# Designing a minibinder against a DUF4440 domain-containing protein

The target is a DUF4440 domain-containing protein from Ditylenchus destructor.

Target sequence: MPLSQTEIDSLINDFIEKFDQGMAKHDAKALAELYHPHATFVTTGVKCDYGREAILKALKLFLESVPPLFKMHPELNVEAGNGEYLITRGYYTWKDATKRPYEIIFKKGSDGKYLAYHDEMGV

Starting binder: NEYDDAEILFGKSFEDEETGDVYLARILRLESGKLAMRLINIEVDGEPKDKLSDSAKKQLEKVIEEAAEDLKDEVSEEEFEKVYEEFKKEYGLN

Co-folded model of the target and the binder:
């Protein structure tokens, strides 16, 4: 059965809520647990971090460098691959009102939970 | 499990504006030390089953060009071009 739009939005909003809370609490470990073991975290045009260990290190550095008022704002949420993936696109803000684009592709795990599989954040 | 132990050096998603298909392109360093290029069709969770549209081919070429620039200090031009030539044959790129 395909997911309804309401179900898609709910799953993605749950991720966003956890991500925003993790950022606000400076909890890089909680943030890293939202990513698939084979995930990529891309700062567009700067670097690609692969896997939870590298992503944890990148998140720790991000949190130390700038005190965040981080907030994600989704603009498009879709299902792909008959529920194997979810995709969210939108913008985030973190230190000023500048809207920076993001795209996250989630992959469904064997337990039915979605983890971030490819996270691309514009600067 | 050649991809499970690989290091991903570059990743970029793109959407084919003609078809709406979403692809994830990755460049990997395999456990063997060999460089590889992979294209994942998000709709199928694997490699594309049909020929890529002309639009997707153009977008993919731009993505690989971006990867070459991003990896220029990590991968030799000779190694990158060798792997890219094999990738071109697989996906019908010029």
């Amino acid at each position: 059965m395909p997911l309804s739009q309401t179900e898609i939005d709910s799953l993605i909003n749950d991720f966003i809520e956890k991500f925003d809370q993790g950022m606000a609490k400076h909890d890089a470990k909680a943030l890293a647990e939202l990513y698939h073991p084979h995930a990529t975290f891309v700062t567009t045009g700067v670097k690609c971090d692969y896997g939870r260990e590298a992503i944890l290190k990148a998140l720790k550095l991000f949190l130390e460098s700038v005190p965040p008022l981080f907030k994600m704002h989704p603009e498009l949420n879709v299902e792909a691959g008959n529920g194997e993936y979810l995709i969210t696109r939108g913008y985030y803000t973190w230190k000023d009102a500048t809207k920076r684009p993001y795209e996250i592709i989630f992959k469904k795990g064997s337990d039915g939970k979605y983890l971030a599989y490819h996270d691309e954040m514009g600067v | 499990n050649e991809y499970d132990d690989a290091e991903i050096l570059f990743g970029k998603s793109f959407e084919d504006e003609e078809t709406g298909d979403v692809y994830l392109a990755r460049i990997l360093r395999l456990e063997s030390g060999k460089l590889a290029m992979r294209l994942i069709n998000i709709e199928v969770d694997g490699e594309p089953k049909d020929k890529l549209s002309d639009s997707a081919k153009k977008q993919l070429e731009k993505v690989i060009e971006e990867a070459a620039e991003d990896l220029k200090d990590e991968v030799s031009e000779e190694e990158f071009e060798k792997v890219y030539e094999e990738f071109k044959k697989e996906y019908g790129l010029n």

Every structure and binding outcome here is a computed prediction, untested by experiment.

## The binder's strands

Here's what I8→V does to our starting binder: it raises predicted affinity. Position 8, on the first strand, rests against the target's T40 and Y50 with either side chain, so perhaps the smaller valine simply fits more comfortably. Elsewhere, the backbones of binder S13 and I42 gain hydrogen bonds to target E120 and G81. Binder D45 moves away from the like-charged target E84, though it gives up a hydrogen bond to Y85. This candidate becomes the working design.

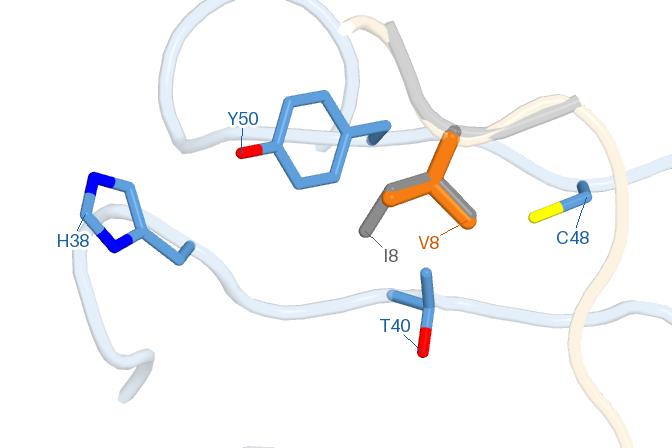
I8→V beside target H38, T40, C48 and Y50, with the old side chain gray, the new one orange and target residues blue. These views use one predicted model apiece and draw its polar contacts as dashes; the text counts only contacts that most of the models share.

V8→F + K12→L likely disfavors complex formation, and strongly. Phenylalanine still meets target T40 and Y50, but leucine can only lean on target E120, where lysine made a salt bridge. Binder R26 also loses its hydrogen bonds to the backbone of target H38 and Y117. Either the added bulk or the missing charge could be responsible. We keep the working design.

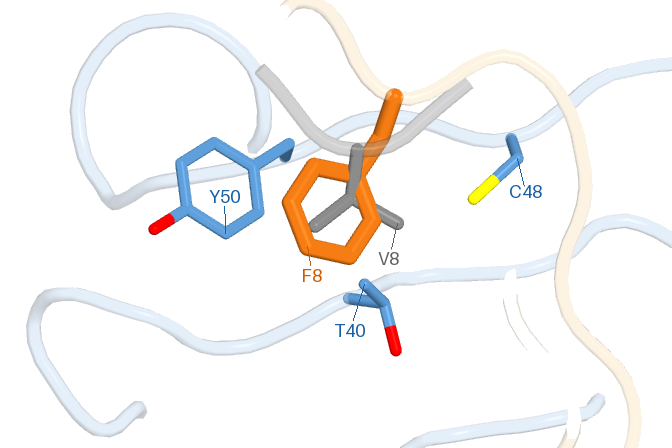
V8→F with target T40, C48 and Y50.

For the F10→Y + E15→I + R26→A variant, binding probably deteriorates sharply, and no reliable bound arrangement emerges. Binder F10 only grazes target C48, but E15 forms a salt bridge with target R89, and R26, on the second strand, hydrogen-bonds to target H38, T40 and Y117. Isoleucine and alanine side chains can supply none of those polar links, which is a plausible reason for the drop.

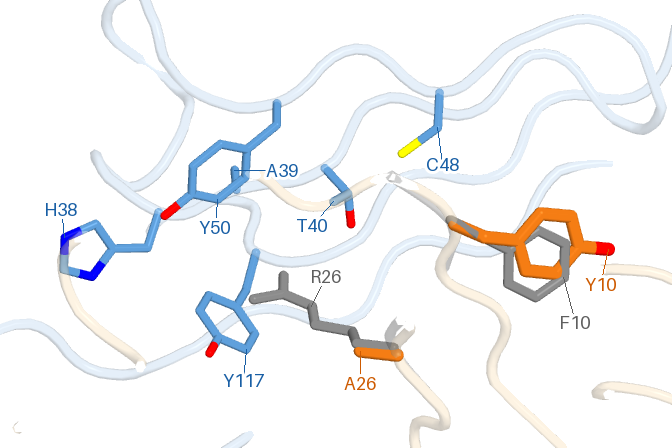
R26→A and F10→Y, laid onto the earlier pose, near target H38, T40, C48 and Y117.

## The helix and the sheet

The predicted outcome of G46→E + D70→E is a gain in binding. The glutamate at loop position 46 finds no lasting partner. On the binder's helix, however, E70 is one methylene longer than the aspartate and now reaches target V46. Binder D45 also regains its hold on target Y85, while binder I42 slips off target I105. The extra reach may help, but we can't separate the two swaps. Both enter the working design.

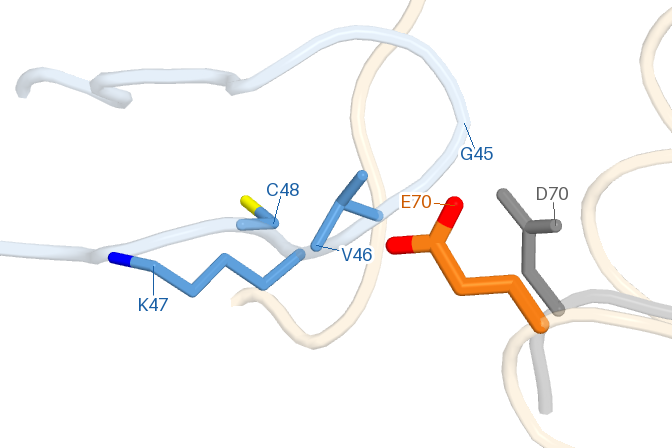
D70→E with target G45, V46, K47 and C48.

Here's what G11→A + D21→K does to this binder: it lowers predicted affinity. On the first strand, glycine just brushes target V42, C48 and H118, whereas alanine sets a methyl group against T40. Position 21, on the second strand, has no steady partner with either charge. Binder R26 loses hydrogen bonds to target T40 and Y117, but we can't tell which swap costs us, and we take neither from this candidate.

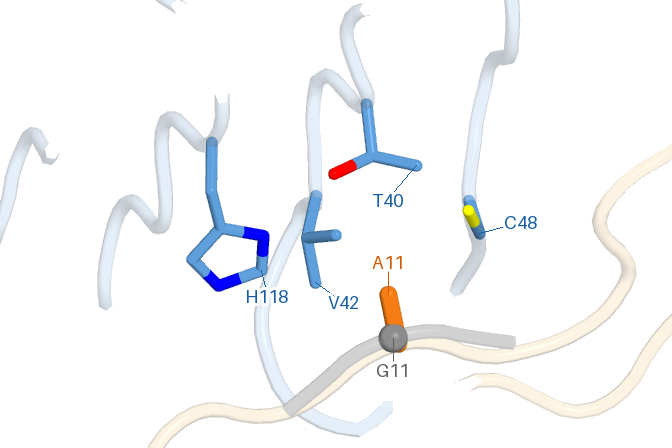
G11→A among target T40, V42, C48 and H118.

V8→L + K12→T + E15→Y likely works heavily against complex formation, leaving the binder without a dependable placement. The candidate puts a larger side chain against target T40 and Y50 and removes the charges that pair with target E120 and R89. Losing salt bridges along the first strand could well unsettle it, though the leucine may contribute too.

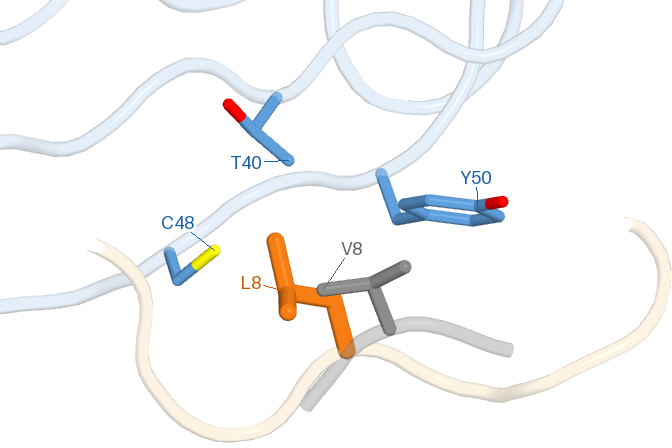
V8→L beside target T40, C48 and Y50.

For the V22→L variant, binding probably persists essentially unchanged. Valine, on the second strand, lies against target I87. Leucine keeps that contact and extends to I105, while binder E70 loses touch with target V46. This hydrophobic patch seems to accept either side chain, so an added contact need not mean a better design. We stay with valine.

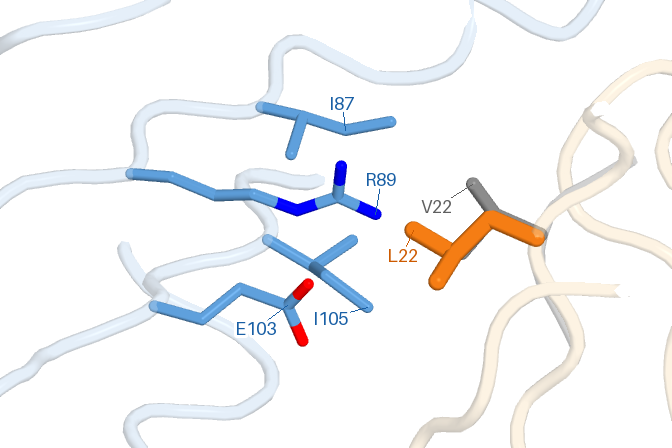
V22→L with target I87, R89, E103 and I105.

The predicted outcome of G11→W + E15→D + L24→E is a large loss of binding, with no trustworthy model of the complex. Tryptophan needs far more room than glycine near target V42 and H118. Aspartate shortens the reach toward target R89. And glutamate puts a charge where leucine nestles against the rings of target Y117 and H118. Any of these could be enough.

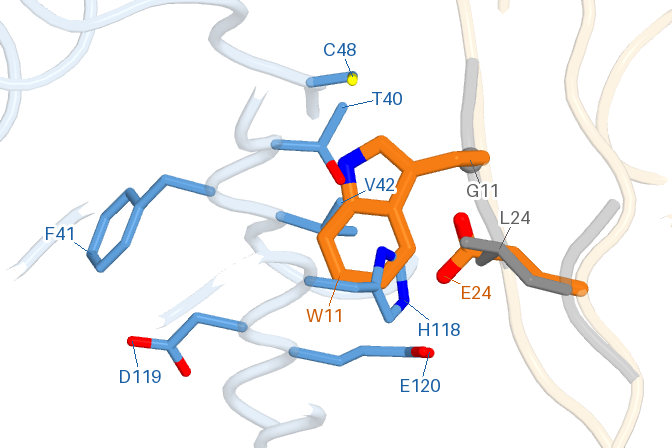
G11→W and L24→E, laid onto the earlier pose, near target T40, V42, C48, H118 and E120.

## The binder's loops and the strands beside them

Here's what V8→L + D45→F does to this binder: it lowers predicted affinity steeply, and its position on the target becomes uncertain. Binder D45 sits in a loop near the like-charged target E84, so removing its charge might look attractive. But it also hydrogen-bonds to target Y85, which a phenylalanine side chain cannot do. With leucine also replacing valine against target T40 and Y50, the cause stays open.

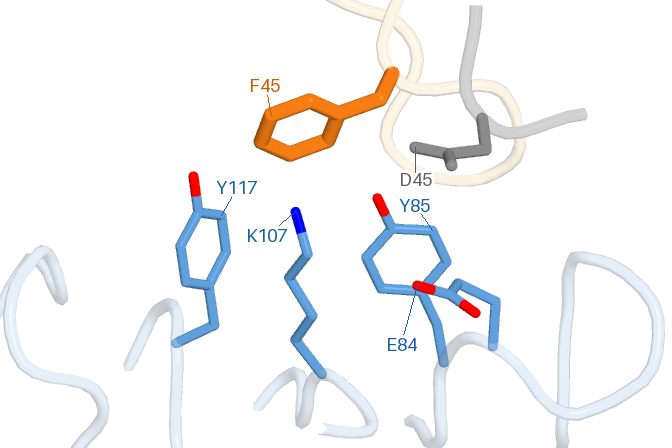
D45→F with target E84, Y85, K107 and Y117.

E15→Y + I42→V likely disfavors complex formation. Tyrosine merely skims target R89, where glutamate made a salt bridge. In the loop, valine keeps contact with target Y85 and adds I105, but the backbone hydrogen bond to G81 disappears. The new hydrophobic contact apparently doesn't repay the polar losses, and we leave both swaps behind.

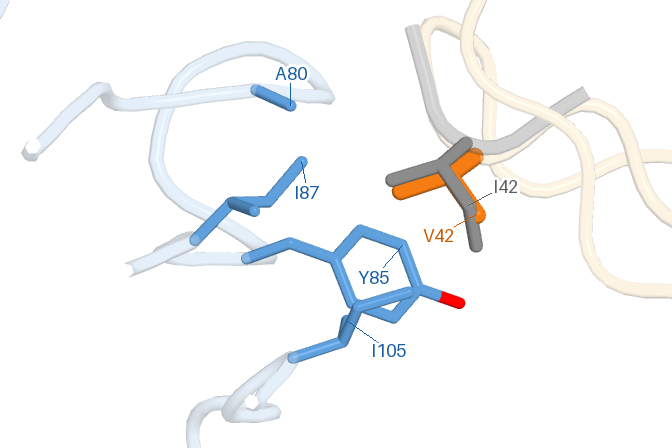
I42→V with target A80, Y85, I87 and I105.

For the D4→F + V8→F + V44→A variant, binding probably deteriorates badly, and the modelled complex is unreliable. Binder D4, in the N-terminal loop, lies against target H38, close to where V8 meets T40 and Y50. Two new aromatic rings may crowd this corner. Binder V44 has only a glancing contact with target G81, although we can't clear that swap either.

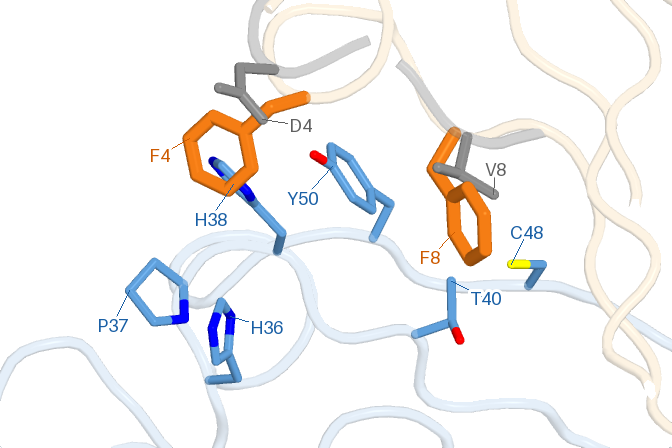
V8→F and D4→F, laid onto the earlier pose, near target H38, T40, C48 and Y50.

The predicted outcome of F10→Y is no real change in binding. Either ring only just reaches target C48, and the added hydroxyl finds no target partner. The contacts from binder R26 to target T40 and from binder E70 to target V46 drop out at little apparent cost. We keep phenylalanine, and we now suspect the swaps at 15 and 26 in the earlier candidate containing F10→Y.

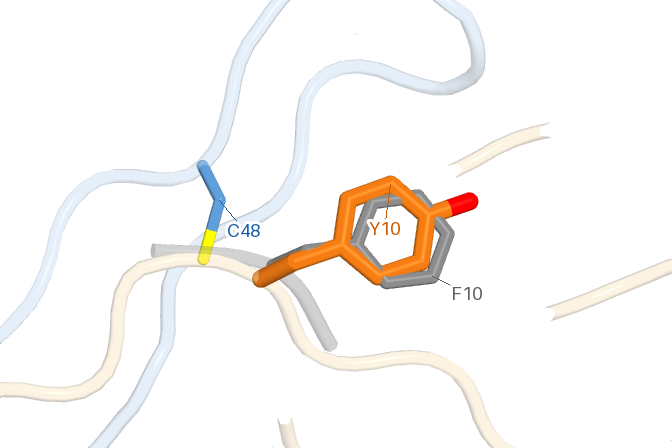
F10→Y next to target C48.

Here's what V8→D + L24→I does to this binder: it cuts predicted affinity severely, and no convincing pose remains. Aspartate brings a charge to the spot where valine covers target T40 and Y50, and burying a charge is usually costly. Isoleucine stays hydrophobic but branches closer to the backbone than leucine, which may alter the fit against target Y117 and H118.

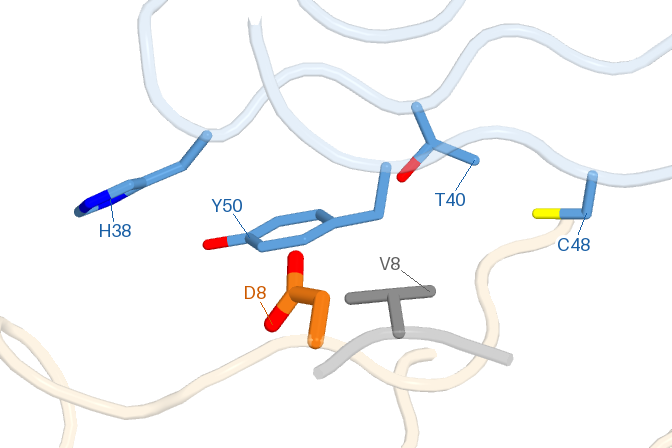
V8→D with target H38, T40, C48 and Y50.

L9→Y + R26→A likely disfavors complex formation by a wide margin, again without a credible bound position. Binder L9 hardly meets target C48, whereas R26 lies along target Y117 and donates hydrogen bonds around it. Both candidates carrying R26→A fare very poorly, which suggests the arginine matters, though neither tests it alone.

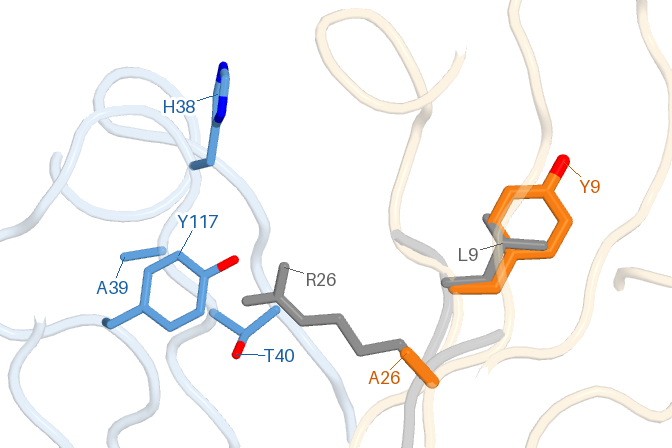
R26→A and L9→Y, laid onto the earlier pose, near target H38, A39, T40 and Y117.

For the D45→V variant, binding probably deteriorates greatly. Valine escapes the like charge of target E84, but it loses both the hydrogen bond and the close contact with Y85, and finds no stable replacement. New contacts from binder I42 and V44 to target I105 and A80 don't compensate. Because this swap stands alone, we can infer that aspartate's polar grip is worth its awkward neighbor, and D45 stays.

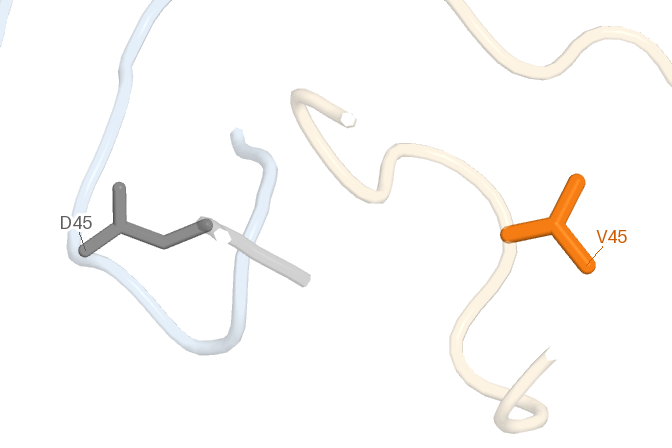
D45→V, with the old binder laid onto the new pose and no target residue near enough to draw.

The predicted outcome of G11→A + I27→V + I42→L is a gain in binding. Alanine again meets target T40, and position 27, on the second strand, has no lasting target contact before or after. In the loop, leucine reaches target I105 as well as Y85 while keeping the backbone hydrogen bond to G81, which valine lost. That combination may explain the gain, though no swap is isolated.

Binder R26 sheds some hydrogen bonds, much as it did with G11→A + D21→K, so that loss and the alanine are evidently tolerable here. All three swaps join the working design.

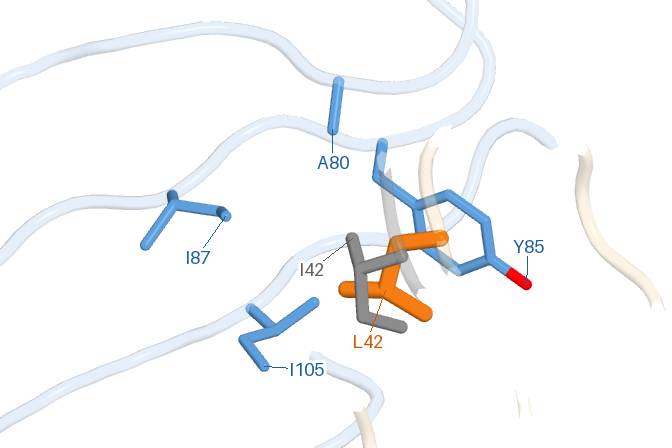
I42→L with target A80, Y85, I87 and I105.

Here's what D4→R does to this binder: it lowers predicted affinity drastically. Aspartate rests on target H38 and hydrogen-bonds to it through the backbone. With arginine, the whole binder shifts, and that backbone bonds to target R89 instead. Binder K12 loses its close packing with target E120, and binder L42 its backbone bond to G81. The short acidic residue seems to help hold the binder in position, so we keep it.

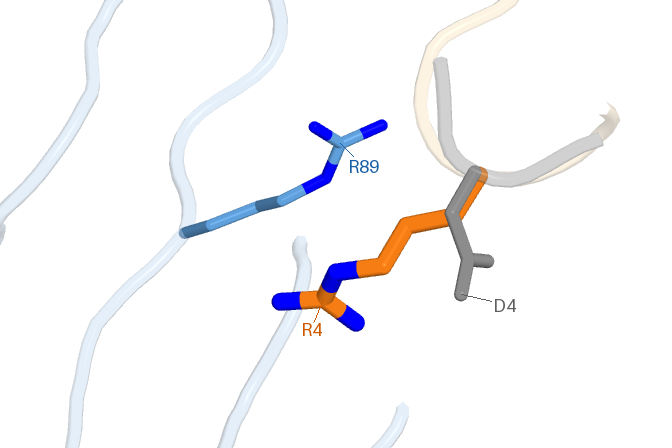
D4→R near target R89, with the old binder laid onto the new pose.

## The whole interface

The best design overall carries I8→V + G11→A + I27→V + I42→L + G46→E + D70→E. It is predicted to bind far better than the starting binder, with a confidently modelled interface.

Final binder: NEYDDAEVLFAKSFEDEETGDVYLARVLRLESGKLAMRLINLEVDEEPKDKLSDSAKKQLEKVIEEAAEELKDEVSEEEFEKVYEEFKKEYGLN

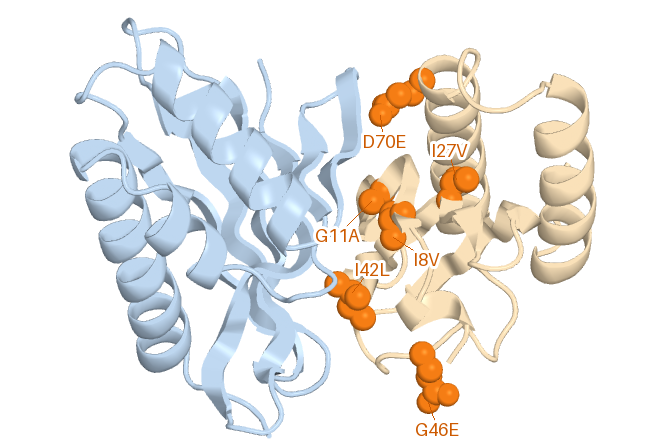
The final complex, with the target pale blue, the binder pale orange and the side chains that differ from the start as orange spheres.

So what does this target want? The predictions favor modestly sized nonpolar side chains against its sheet. That means binder V8 on target T40 and Y50, A11 on T40, valine or leucine at 22 on I87, and L24 on Y117 and H118. In the loop, they favor binder L42 spanning target Y85 and I105, with its backbone bonded to G81.

Around these, they favor keeping the polar partners: binder K12 with target E120, S13 with E103, E15 with R89, and R26 with H38 and Y117. Toward the edges, binder D4 holds target H38, E70 reaches V46, and D45 bonds to Y85 and, in the final model, pairs with K107.

The clearest things to avoid are arginine at binder position 4 and valine at 45, each very damaging alone in the predictions. Combined swaps also argue, less directly, against bulk or charge at position 8, stripping the charge from 12, 15 or 26, and placing tryptophan at 11 or an acid at 24.